# Variants of an antibody Fv on an acyl carrier protein

## The target surface under the antibody

The target is an acyl carrier protein from Alphaproteobacteria, a small, largely helical protein that carries growing acyl chains. The antibody Fv covers one side of its first helix, from G4 to R15 and D16, and the loop from E21 to L25. It also reaches the short E51, E52 and F53 segment and the chain ends at M1 and D79. Much of this surface is acidic, with Y8 as an aromatic patch and R15 as an isolated positive charge.

Target: MTDGEALYNITSIVRDQLDDEAIVLDMDTVATSVEGWDSLSHVRIMIAVEEEFGVKFRTSEIAGLKNVGDLVRLVKNRD

Starting design, VH and VL: VH: QVQLQESGGDLVKPGGSLRLSCAASGFNVKYIAMNWVRQAPGKGLEWLSSIGGRRSRINYADSVKGRFTISRDNAKNSLYLQMNSLRAEDTAVYYCAREDIDPGYRYAFAYWGQGTLVTVSS VL: QSALTQPPSASGSPGQSVTISCTGTSSMVRNMNFVSWYQQHPGKAPKLMIYEATKRPSGVPDRFSGSKSGNTASLTVSGLQAEDEADYFCSSLAARYTVVFGGGTKLTVL

In silico complex, binder last:
Amino acid sequence: MTDGEALYNITSIVRDQLDDEAIVLDMDTVATSVEGWDSLSHVRIMIAVEEEFGVKFRTSEIAGLKNVGDLVRLVKNRD
Amino acid sequence: QVQLQESGGDLVKPGGSLRLSCAASGFNVKYIAMNWVRQAPGKGLEWLSSIGGRRSRINYADSVKGRFTISRDNAKNSLYLQMNSLRAEDTAVYYCAREDIDPGYRYAFAYWGQGTLVTVSS
Amino acid sequence: QSALTQPPSASGSPGQSVTISCTGTSSMVRNMNFVSWYQQHPGKAPKLMIYEATKRPSGVPDRFSGSKSGNTASLTVSGLQAEDEADYFCSSLAARYTVVFGGGTKLTVL
């Protein structure tokens, strides 16, 4: 799975969870720059990513995410 | 290179069933949304169905909901359309189509197969 | 009938510009951010010319341009050439994860 494939699927998840099809993500996007991406929706987004990619994140791994690129790398490293 | 090749188009009677296949190469169907689109002779394009993402998220146009079933086989890298209860208005060339992996490319089909003809006639 | 309305035909002379419209319903203003345009020559599969209303895929000449305003998107073909004679279809996001196509426009180069 490439970075582009992971980003494609993560973007789909975020658009679905935030009910906003106009959202565009790149590797440098930070969660706070995305409207509707707050502490509550962040939990929903992480659960949806785990389900989509068939992975389980540790709390420390989630807390260490700085941007979408870190999330892409995290899902790629688990599979 | 990304390539899509449809097969299984045939002449069938009203009320009959047919299964279309789309063989994919140059990418894994597991990671990218796949779509079926048809074009009746001399008419426009009609989107029918999608299956997408690593988990299969499936959607249908109202015109085929309940009669057509989209699926894929990741091991064979293939997309399928099971068509049941066929009607004369289902006569068309059927295409499989794919978005590009660019997130800004959503709902835009960058790759198409050559199409396969389905004729529904008594 | 499609939720996206296109004129059935358009024409222009070589070297001129032609604009083809794609109008959604009054509720489709945000949907028009997802307009794509396809060129289809007889007997061929559609080719993506514009995505996200205004962007060109790699390999598409810059004489093809897209725009949008309100619930209407437009494809402009400048410097019209004989090979631009084809059918042109718009598409857009309908409901989430679903797509609708316009009825198509036959472009004739005079």

Residues are numbered sequentially along each chain. In the starting model, VH covered the first helix and the E51 to F53 segment, while VL sat mainly by D16 and E21. The structures and the binding outcomes are all computed predictions, not measurements. Whether any design really binds is unknown. The starting design was the first incumbent.

## CDR-H3 and VL beside R15 and E21

Trial 1 combined two changes: R to P at position 106 of VH and F to Y at position 34 of VL. VH R106 lay against target Y8 and R15, with its charge close to the like charge of R15. VL F34 rested on E21. The variant was far less likely to bind, by the model, and the incumbent stayed. P106 touched R15 and V24 but lost Y8, while Y34 moved to A22 and V24 and hydrogen-bonded to the A22 backbone. VL R96 also lost its salt bridge with E21. Proline's short, uncharged side chain was probably a poor substitute for arginine's long one, though the two changes were not separated.

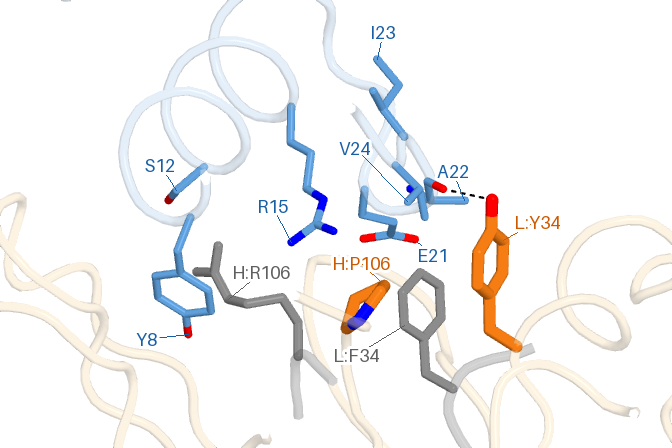
Close-up of VH R to P at position 106 and VL F to Y at position 34, with old side chains gray, new ones orange, and target residues including Y8, R15, E21, A22 and V24 blue. Throughout, dashed lines are the polar contacts of just the one model drawn; the text counts only contacts that most of the models share.

## CDR-H1 and CDR-H2 from M1 to D79

In trial 2, VH took Y to S at position 31 and R to K at position 54. Y31 lay against M1 and E5, and its backbone hydrogen-bonded to N9. R54 covered E52 and F53, formed a salt bridge with D79, and made a backbone hydrogen bond to E52. Predicted affinity fell sharply, so neither change was kept. S31 was left with only marginal contact to E5, Y8 and N9. K54 still covered E52 and F53, but its backbone bond and the salt bridge were gone. Serine is small and has no ring, which likely cost contact at position 31.

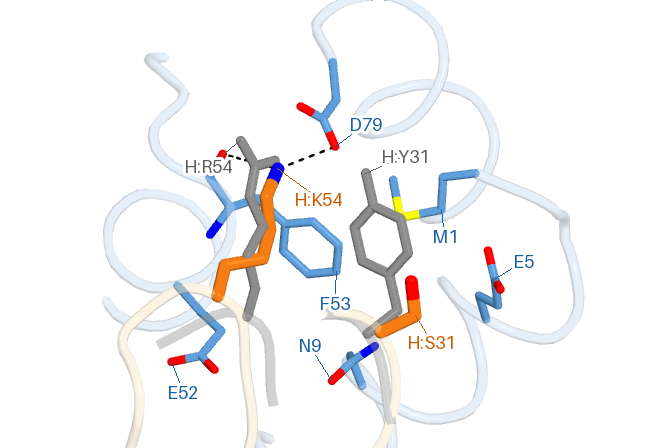
Close-up of VH R to K at position 54 and Y to S at position 31, with target residues M1, E5, N9, E52, F53 and D79.

Trial 3 brought asparagine to two VH positions, A to N at 33 and I to N at 101. A33 made a backbone hydrogen bond to Y8, and I101 sat against G4 and E5. The pair came out far behind in the prediction, and the incumbent remained. N33 kept the backbone bond and added a side-chain bond to Y8, while N101 touched G4, E5 and Y8. Elsewhere, VH R57 lost its salt bridge with D16, and VL R96 lost its packing against E21. Replacing greasy isoleucine with a polar side chain may have been unfavorable even though contact persisted.

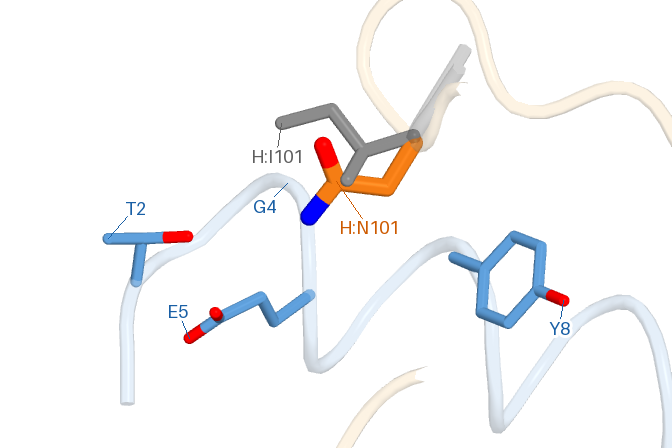
Close-up of VH I to N at position 101, with target residues T2, G4, E5 and Y8.

## CDR-L3 on the acidic edge

Three changes made up trial 4: I to L at position 32 of VH, with R to M at position 96 and Y to N at position 97 of VL. VH I32 sat on Y8. VL R96 formed salt bridges with D16, D19 and E21 and hydrogen-bonded to the R15 backbone, while Y97 contacted D16 through both a hydrogen bond and packing. The variant was expected to have reduced affinity, and the incumbent was retained. L32 still met Y8, but M96 held no lasting contact with the target, and N97 shifted to E21. Methionine has no charge to offer this acidic edge, a likely part of the loss.

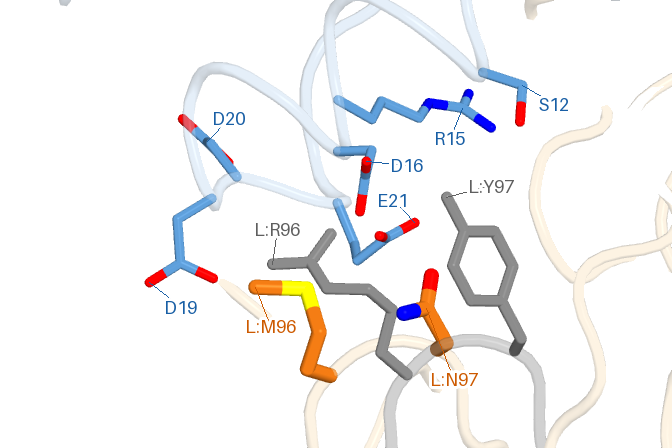
Close-up of VL R to M at position 96 and Y to N at position 97, with target residues S12, R15, D16, D19, D20 and E21.

## CDR-H2 beside E51 to F53

Trial 5 tested R to L at position 55 of VH and V to G at position 29 of VL. R55 lay along E51 and E52 and made a backbone hydrogen bond to E52; V29 had no steady contact with the target. The variant was more likely to bind, by the model, and both changes became part of the incumbent. L55 still lay along E51 and E52 but without the backbone bond, and G29 also stayed clear of the target. These contacts do not explain the gain, nor do they show which change produced it.

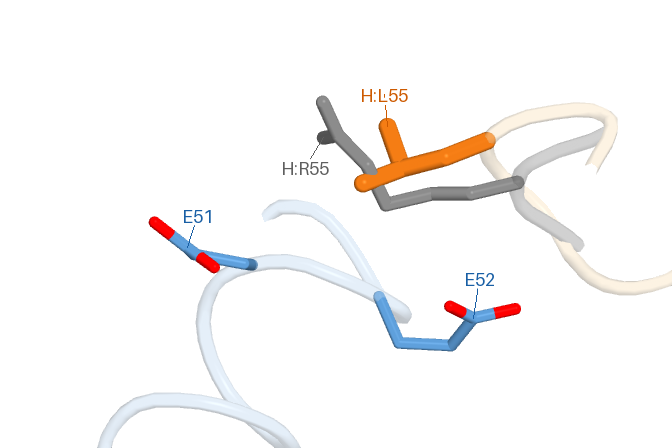
Close-up of VH R to L at position 55, with target residues E51 and E52.

Trial 6 placed R to Q at position 54 and G to S at position 104, both in VH. In the incumbent, R54 covered E52 and F53 and made a backbone hydrogen bond to E52, but no longer paired with D79. G104 had no steady contact. Predicted affinity rose, and both changes were carried forward. Q54 kept the backbone bond and its contact with F53, and S104 came marginally near R15 and V24. VL F34 also gained contact with A22. The neutral, polar glutamine was evidently compatible with this edge in the model, but its share of the gain is unknown.

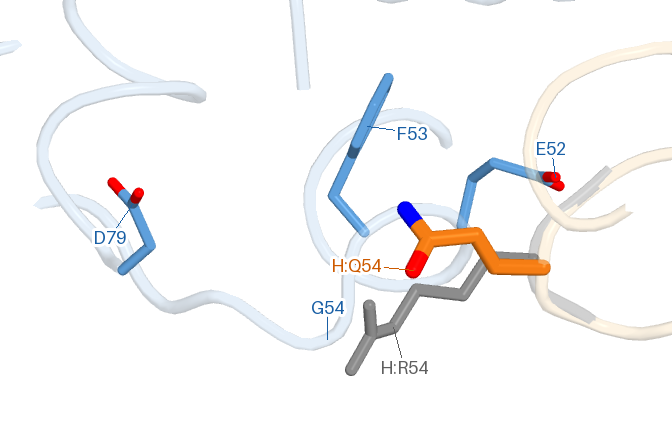
Close-up of VH R to Q at position 54, with target residues E52, F53, G54 and D79.

## The loops around E5, R15 and E52

For trial 7, the changes were N to T at position 28 of VH and N to Y at position 31 of VL. VH N28 had only a marginal contact with E5, and VL N31 had no steady contact. This variant was less likely to bind, by the model, so the incumbent was unchanged. T28 remained at the margin of E5 and Y31 made no steady contact, leaving the result unexplained.

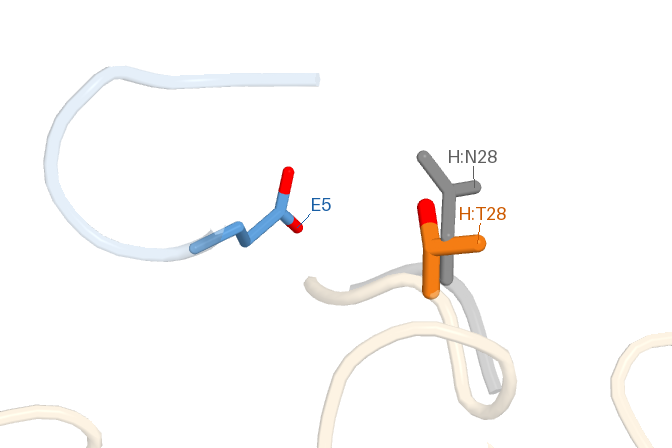
Close-up of VH N to T at position 28, with target residue E5.

Two larger side chains entered CDR-H3 in trial 8, through D to W at position 100 and S to L at position 104 of VH. D100 was marginally near Y8, and S104 marginally near R15 and V24. A large drop in affinity was predicted, and the incumbent stood. Neither new side chain held a steady contact. Nearby, P103 lost its packing against T11 and its backbone hydrogen bond to R15, and R106 lost its packing against R15. The added bulk may have disturbed the loop, though the changes were not tested apart.

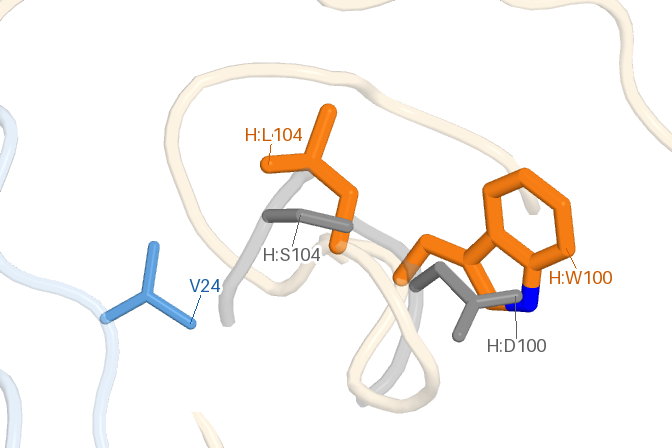
Close-up of VH S to L at position 104 and D to W at position 100, with target residue V24.

Trial 9 changed VH at three positions: Y to M at 31, L to F at 55 and R to F at 57. Y31 touched M1 and E5 and made its backbone bond to N9, L55 lay along E51 and E52, and R57 now formed a salt bridge with E52. The combination came out behind in the prediction, and none of it was kept. M31 preserved the contacts of Y31. F55 reached S12, I13, D16 and E52 and made a backbone bond to N9, but F57 had no steady contact. Losing the opposite-charge pair at position 57 is a plausible cost.

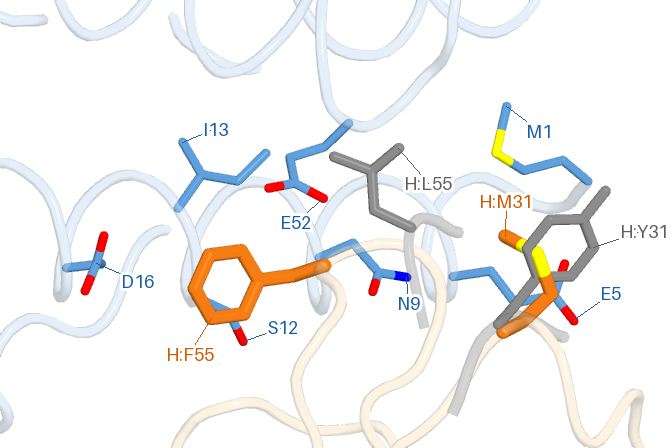
Close-up of VH Y to M at position 31 and L to F at position 55, with target residues M1, E5, N9, S12, I13, D16 and E52.

## CDR-H1 on the first helix, VL on the E21 loop

In trial 10, Y to S at position 31 of VH was joined by F to K at position 34 of VL. Y31 still touched M1 and E5, with its backbone bonded to N9, and F34 covered E21 and A22. The variant was expected to reduce affinity greatly, and the incumbent held. S31 kept E5 and the backbone bond but lost M1, while K34 had only marginal contact with A22 and V24. Each change removed an aromatic ring, which probably weakened the packing; lysine formed no salt bridge with E21.

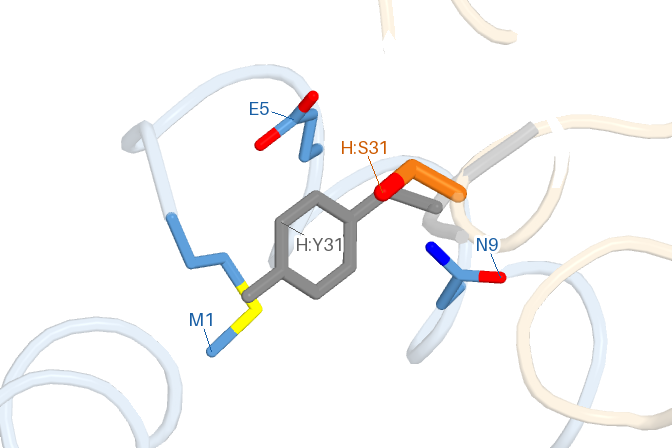
Close-up of VH Y to S at position 31, with target residues M1, E5 and N9.

Trial 11 altered VH at three positions: N to T at 28, G to F at 52 and Y to G at 107. N28 was marginally near E5, G52 had no steady contact, and Y107 both packed against and hydrogen-bonded to E21. The variant came out ahead in the prediction, and all three changes joined the incumbent. T28 stayed marginal, while F52 and G107 had no steady contacts. R106 exchanged its salt bridge with E21 for side-chain hydrogen bonds to the backbones of E21 and A22, and VL Y97 hydrogen-bonded to S12. Removing the bulky tyrosine may have given R106 more room, but the trial does not isolate that effect.

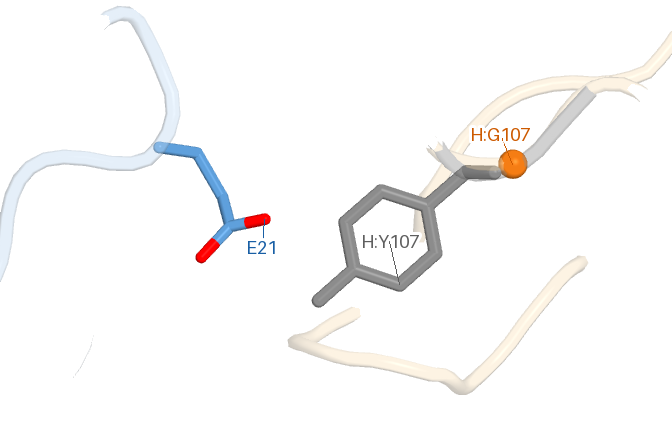
Close-up of VH Y to G at position 107, with target residue E21.

Trial 12 joined Y to H at position 31 and I to F at position 101 of VH with F to Y at position 34 of VL. Y31 retained its contacts with M1, E5 and N9, I101 touched G4, E5 and Y8, and F34 covered E21 and A22. Predicted affinity fell, so the incumbent was kept. H31 held the earlier contacts and added a hydrogen bond to E5, F101 matched I101, and Y34 lost A22. VH F52 gained Y8, N9 and S12, while Q54 lost F53. The contacts, several of them added, do not account for the decline.

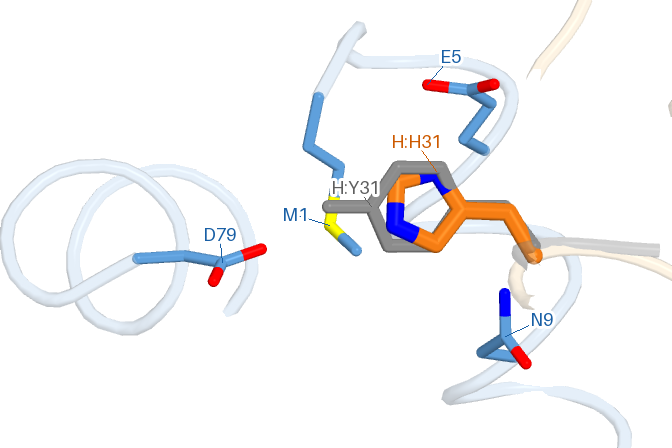
Close-up of VH Y to H at position 31, with target residues M1, E5, N9 and D79.

VH alone was changed in trial 13, with Y to R at position 31, A to V at 33 and I to N at 101. Y31 touched M1 and E5 and bonded through its backbone to N9, A33 made its backbone bond to Y8, and I101 rested on G4, E5 and Y8. The variant was much less likely to bind, by the model, and the incumbent survived. The antibody settled in a shifted position. R31 kept the N9 bond but traded M1 and E5 for F53, V33 kept its bond and also packed against Y8, and N101 was reduced to marginal contact. Polar asparagine was probably a poor replacement for isoleucine here.

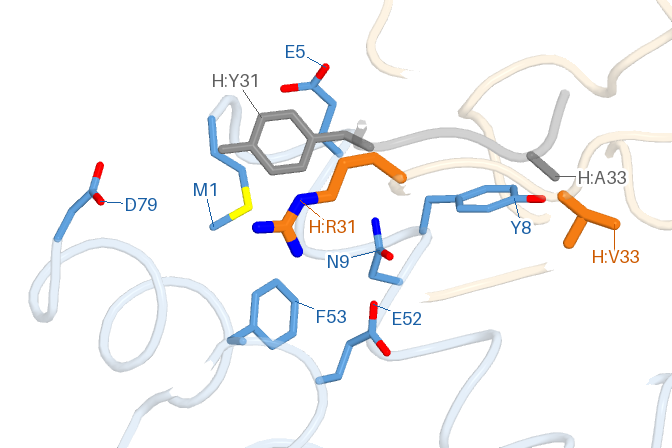
Close-up of VH Y to R at position 31 and A to V at position 33, with target residues M1, E5, Y8, N9, E52, F53 and D79.

## From the E52 edge back to R15

Trial 14 returned two VH positions to their starting residues, with Q to R at position 54 and S to G at position 104. Q54 touched F53 and made a backbone bond to E52; S104 was marginally near V24. Predicted affinity fell by a large margin, and Q54 and S104 stayed. R54 kept the backbone bond, packed against E52 and added side-chain hydrogen bonds to the backbones of E51 and E52, but lost F53. G104 remained marginal. Farther away, R106 lost its bonds to the E21 and A22 backbones while regaining a salt bridge with E21, and VL R96 lost its bond to the R15 backbone. Those distant losses may have outweighed the local gains.

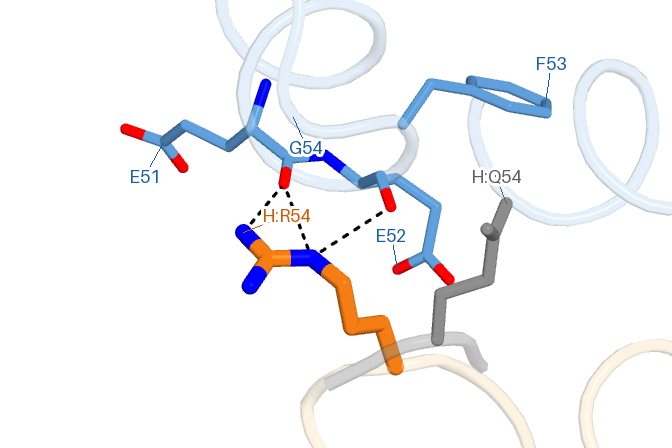
Close-up of VH Q to R at position 54, with target residues E51, E52, F53 and G54.

Trial 15 carried R to N at position 57 and D to W at position 100 of VH, plus L to Y at position 93 of VL. R57 formed a salt bridge with E52, D100 was marginally near Y8, and L93 packed against E21. The set came out far behind in the prediction, and the incumbent was unchanged. N57 had no steady contact, W100 remained marginal, and Y93 only skirted E21. F52 gained Y8, N9 and S12, but VL F34 lost E21, and R96 lost its bond to the R15 backbone. Asparagine cannot replace arginine's charge, a likely contributor.

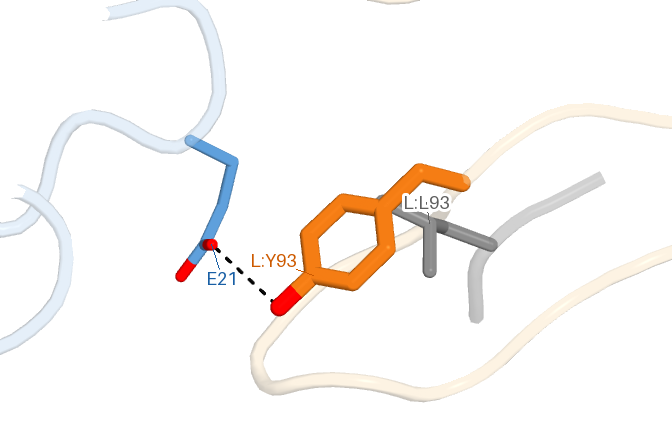
Close-up of VL L to Y at position 93, with target residue E21.

In trial 16, VH received I to F at position 32 and R to G at position 106. I32 sat on Y8. R106 packed against R15 despite the like charge, and its side chain hydrogen-bonded to the E21 and A22 backbones. The variant was expected to bind with much reduced affinity, and the incumbent remained. F32 reached both E5 and Y8, but G106 had only marginal contact with R15. Glycine has no side chain with which to replace arginine's hydrogen bonds, a probable reason for at least part of the loss.

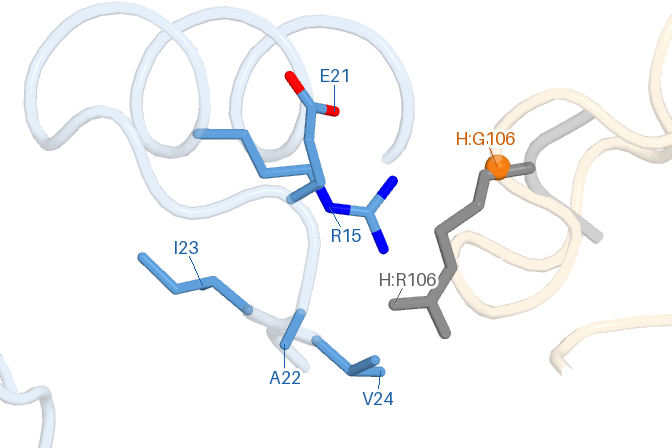
Close-up of VH R to G at position 106, with target residues R15, E21, A22, I23 and V24.

Trial 17 made three changes in VH: T to Y at position 28, L to I at 55 and P to I at 103. T28 was marginally near E5, L55 packed against E51, and P103 packed against T11 and made a backbone hydrogen bond to R15. By the model, the variant was far less likely to bind, and the incumbent was retained. Y28 and I103 had no steady contact, and I55 was only marginally near E51 and E52. VH Y105 gained Y8 and T11, but R106 lost its packing against R15. The loss of both P103 contacts probably mattered, though the three changes were not separated.

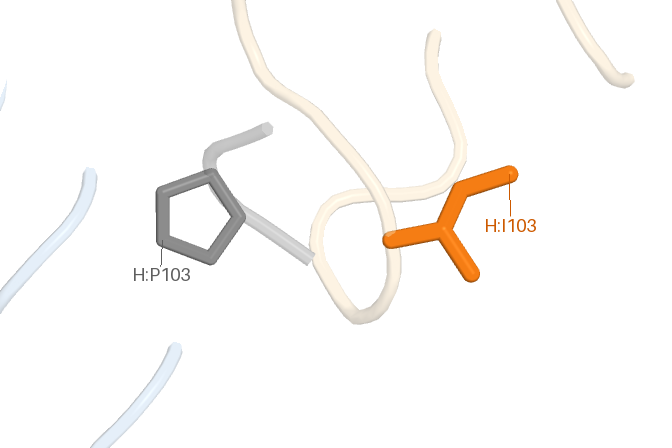
Close-up of VH P to I at position 103, with the old binder laid onto the new pose and no target residue close enough to be drawn.

## The best design and what this target wants

The best design overall was the incumbent from trial 11, predicted to bind far better than the start. It carried T28, F52, Q54, L55, S104 and G107 in VH, and G29 in VL.

Final design, VH and VL: VH: QVQLQESGGDLVKPGGSLRLSCAASGFTVKYIAMNWVRQAPGKGLEWLSSIFGQLSRINYADSVKGRFTISRDNAKNSLYLQMNSLRAEDTAVYYCAREDIDPSYRGAFAYWGQGTLVTVSS VL: QSALTQPPSASGSPGQSVTISCTGTSSMGRNMNFVSWYQQHPGKAPKLMIYEATKRPSGVPDRFSGSKSGNTASLTVSGLQAEDEADYFCSSLAARYTVVFGGGTKLTVL

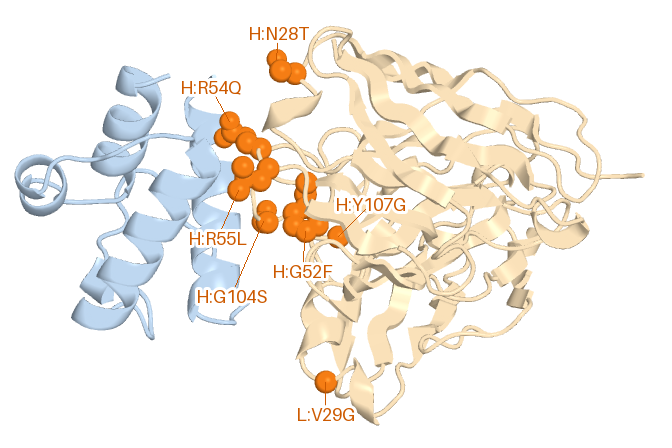
The whole final complex, with the target pale blue, the binder pale orange, and side chains that differ from the start shown as orange spheres.

The predictions favor aromatic and greasy contacts on the first helix, framed by well-placed arginines. In VH, they favor tyrosine at position 31 against M1 and E5: serine, methionine, histidine and arginine all appeared in losing combinations. Isoleucine at 32 and 101 suits the surface around Y8, and asparagine at 101 accompanied a large predicted loss both times. Small alanine at 33 is best left in place.

Along the E51 to F53 segment, the favored VH residues are glutamine at 54 and leucine at 55. Adding Q54 together with S104 raised predicted affinity, and reversing both later lowered it, but their effects remain joined. Arginine at 57 can pair with acidic residues, and both uncharged replacements came in losing sets.

Near R15 and E21, the predictions favor keeping VH P103 and R106. Proline and glycine at 106 each accompanied a large predicted loss, despite the nearby like charge of R15. In VL, phenylalanine at 34, leucine at 93, arginine at 96 and tyrosine at 97 are the residues to keep, the arginine supplying charge to an acidic edge.

What to avoid, by the same predictions, is bulk in CDR-H3 at VH positions 100 and 104, and the loss of arginine at VH 57, VH 106 or VL 96. More contacts alone are no safe guide, since several losing variants gained them. Because every trial mixed changes, these preferences are best tested one position at a time.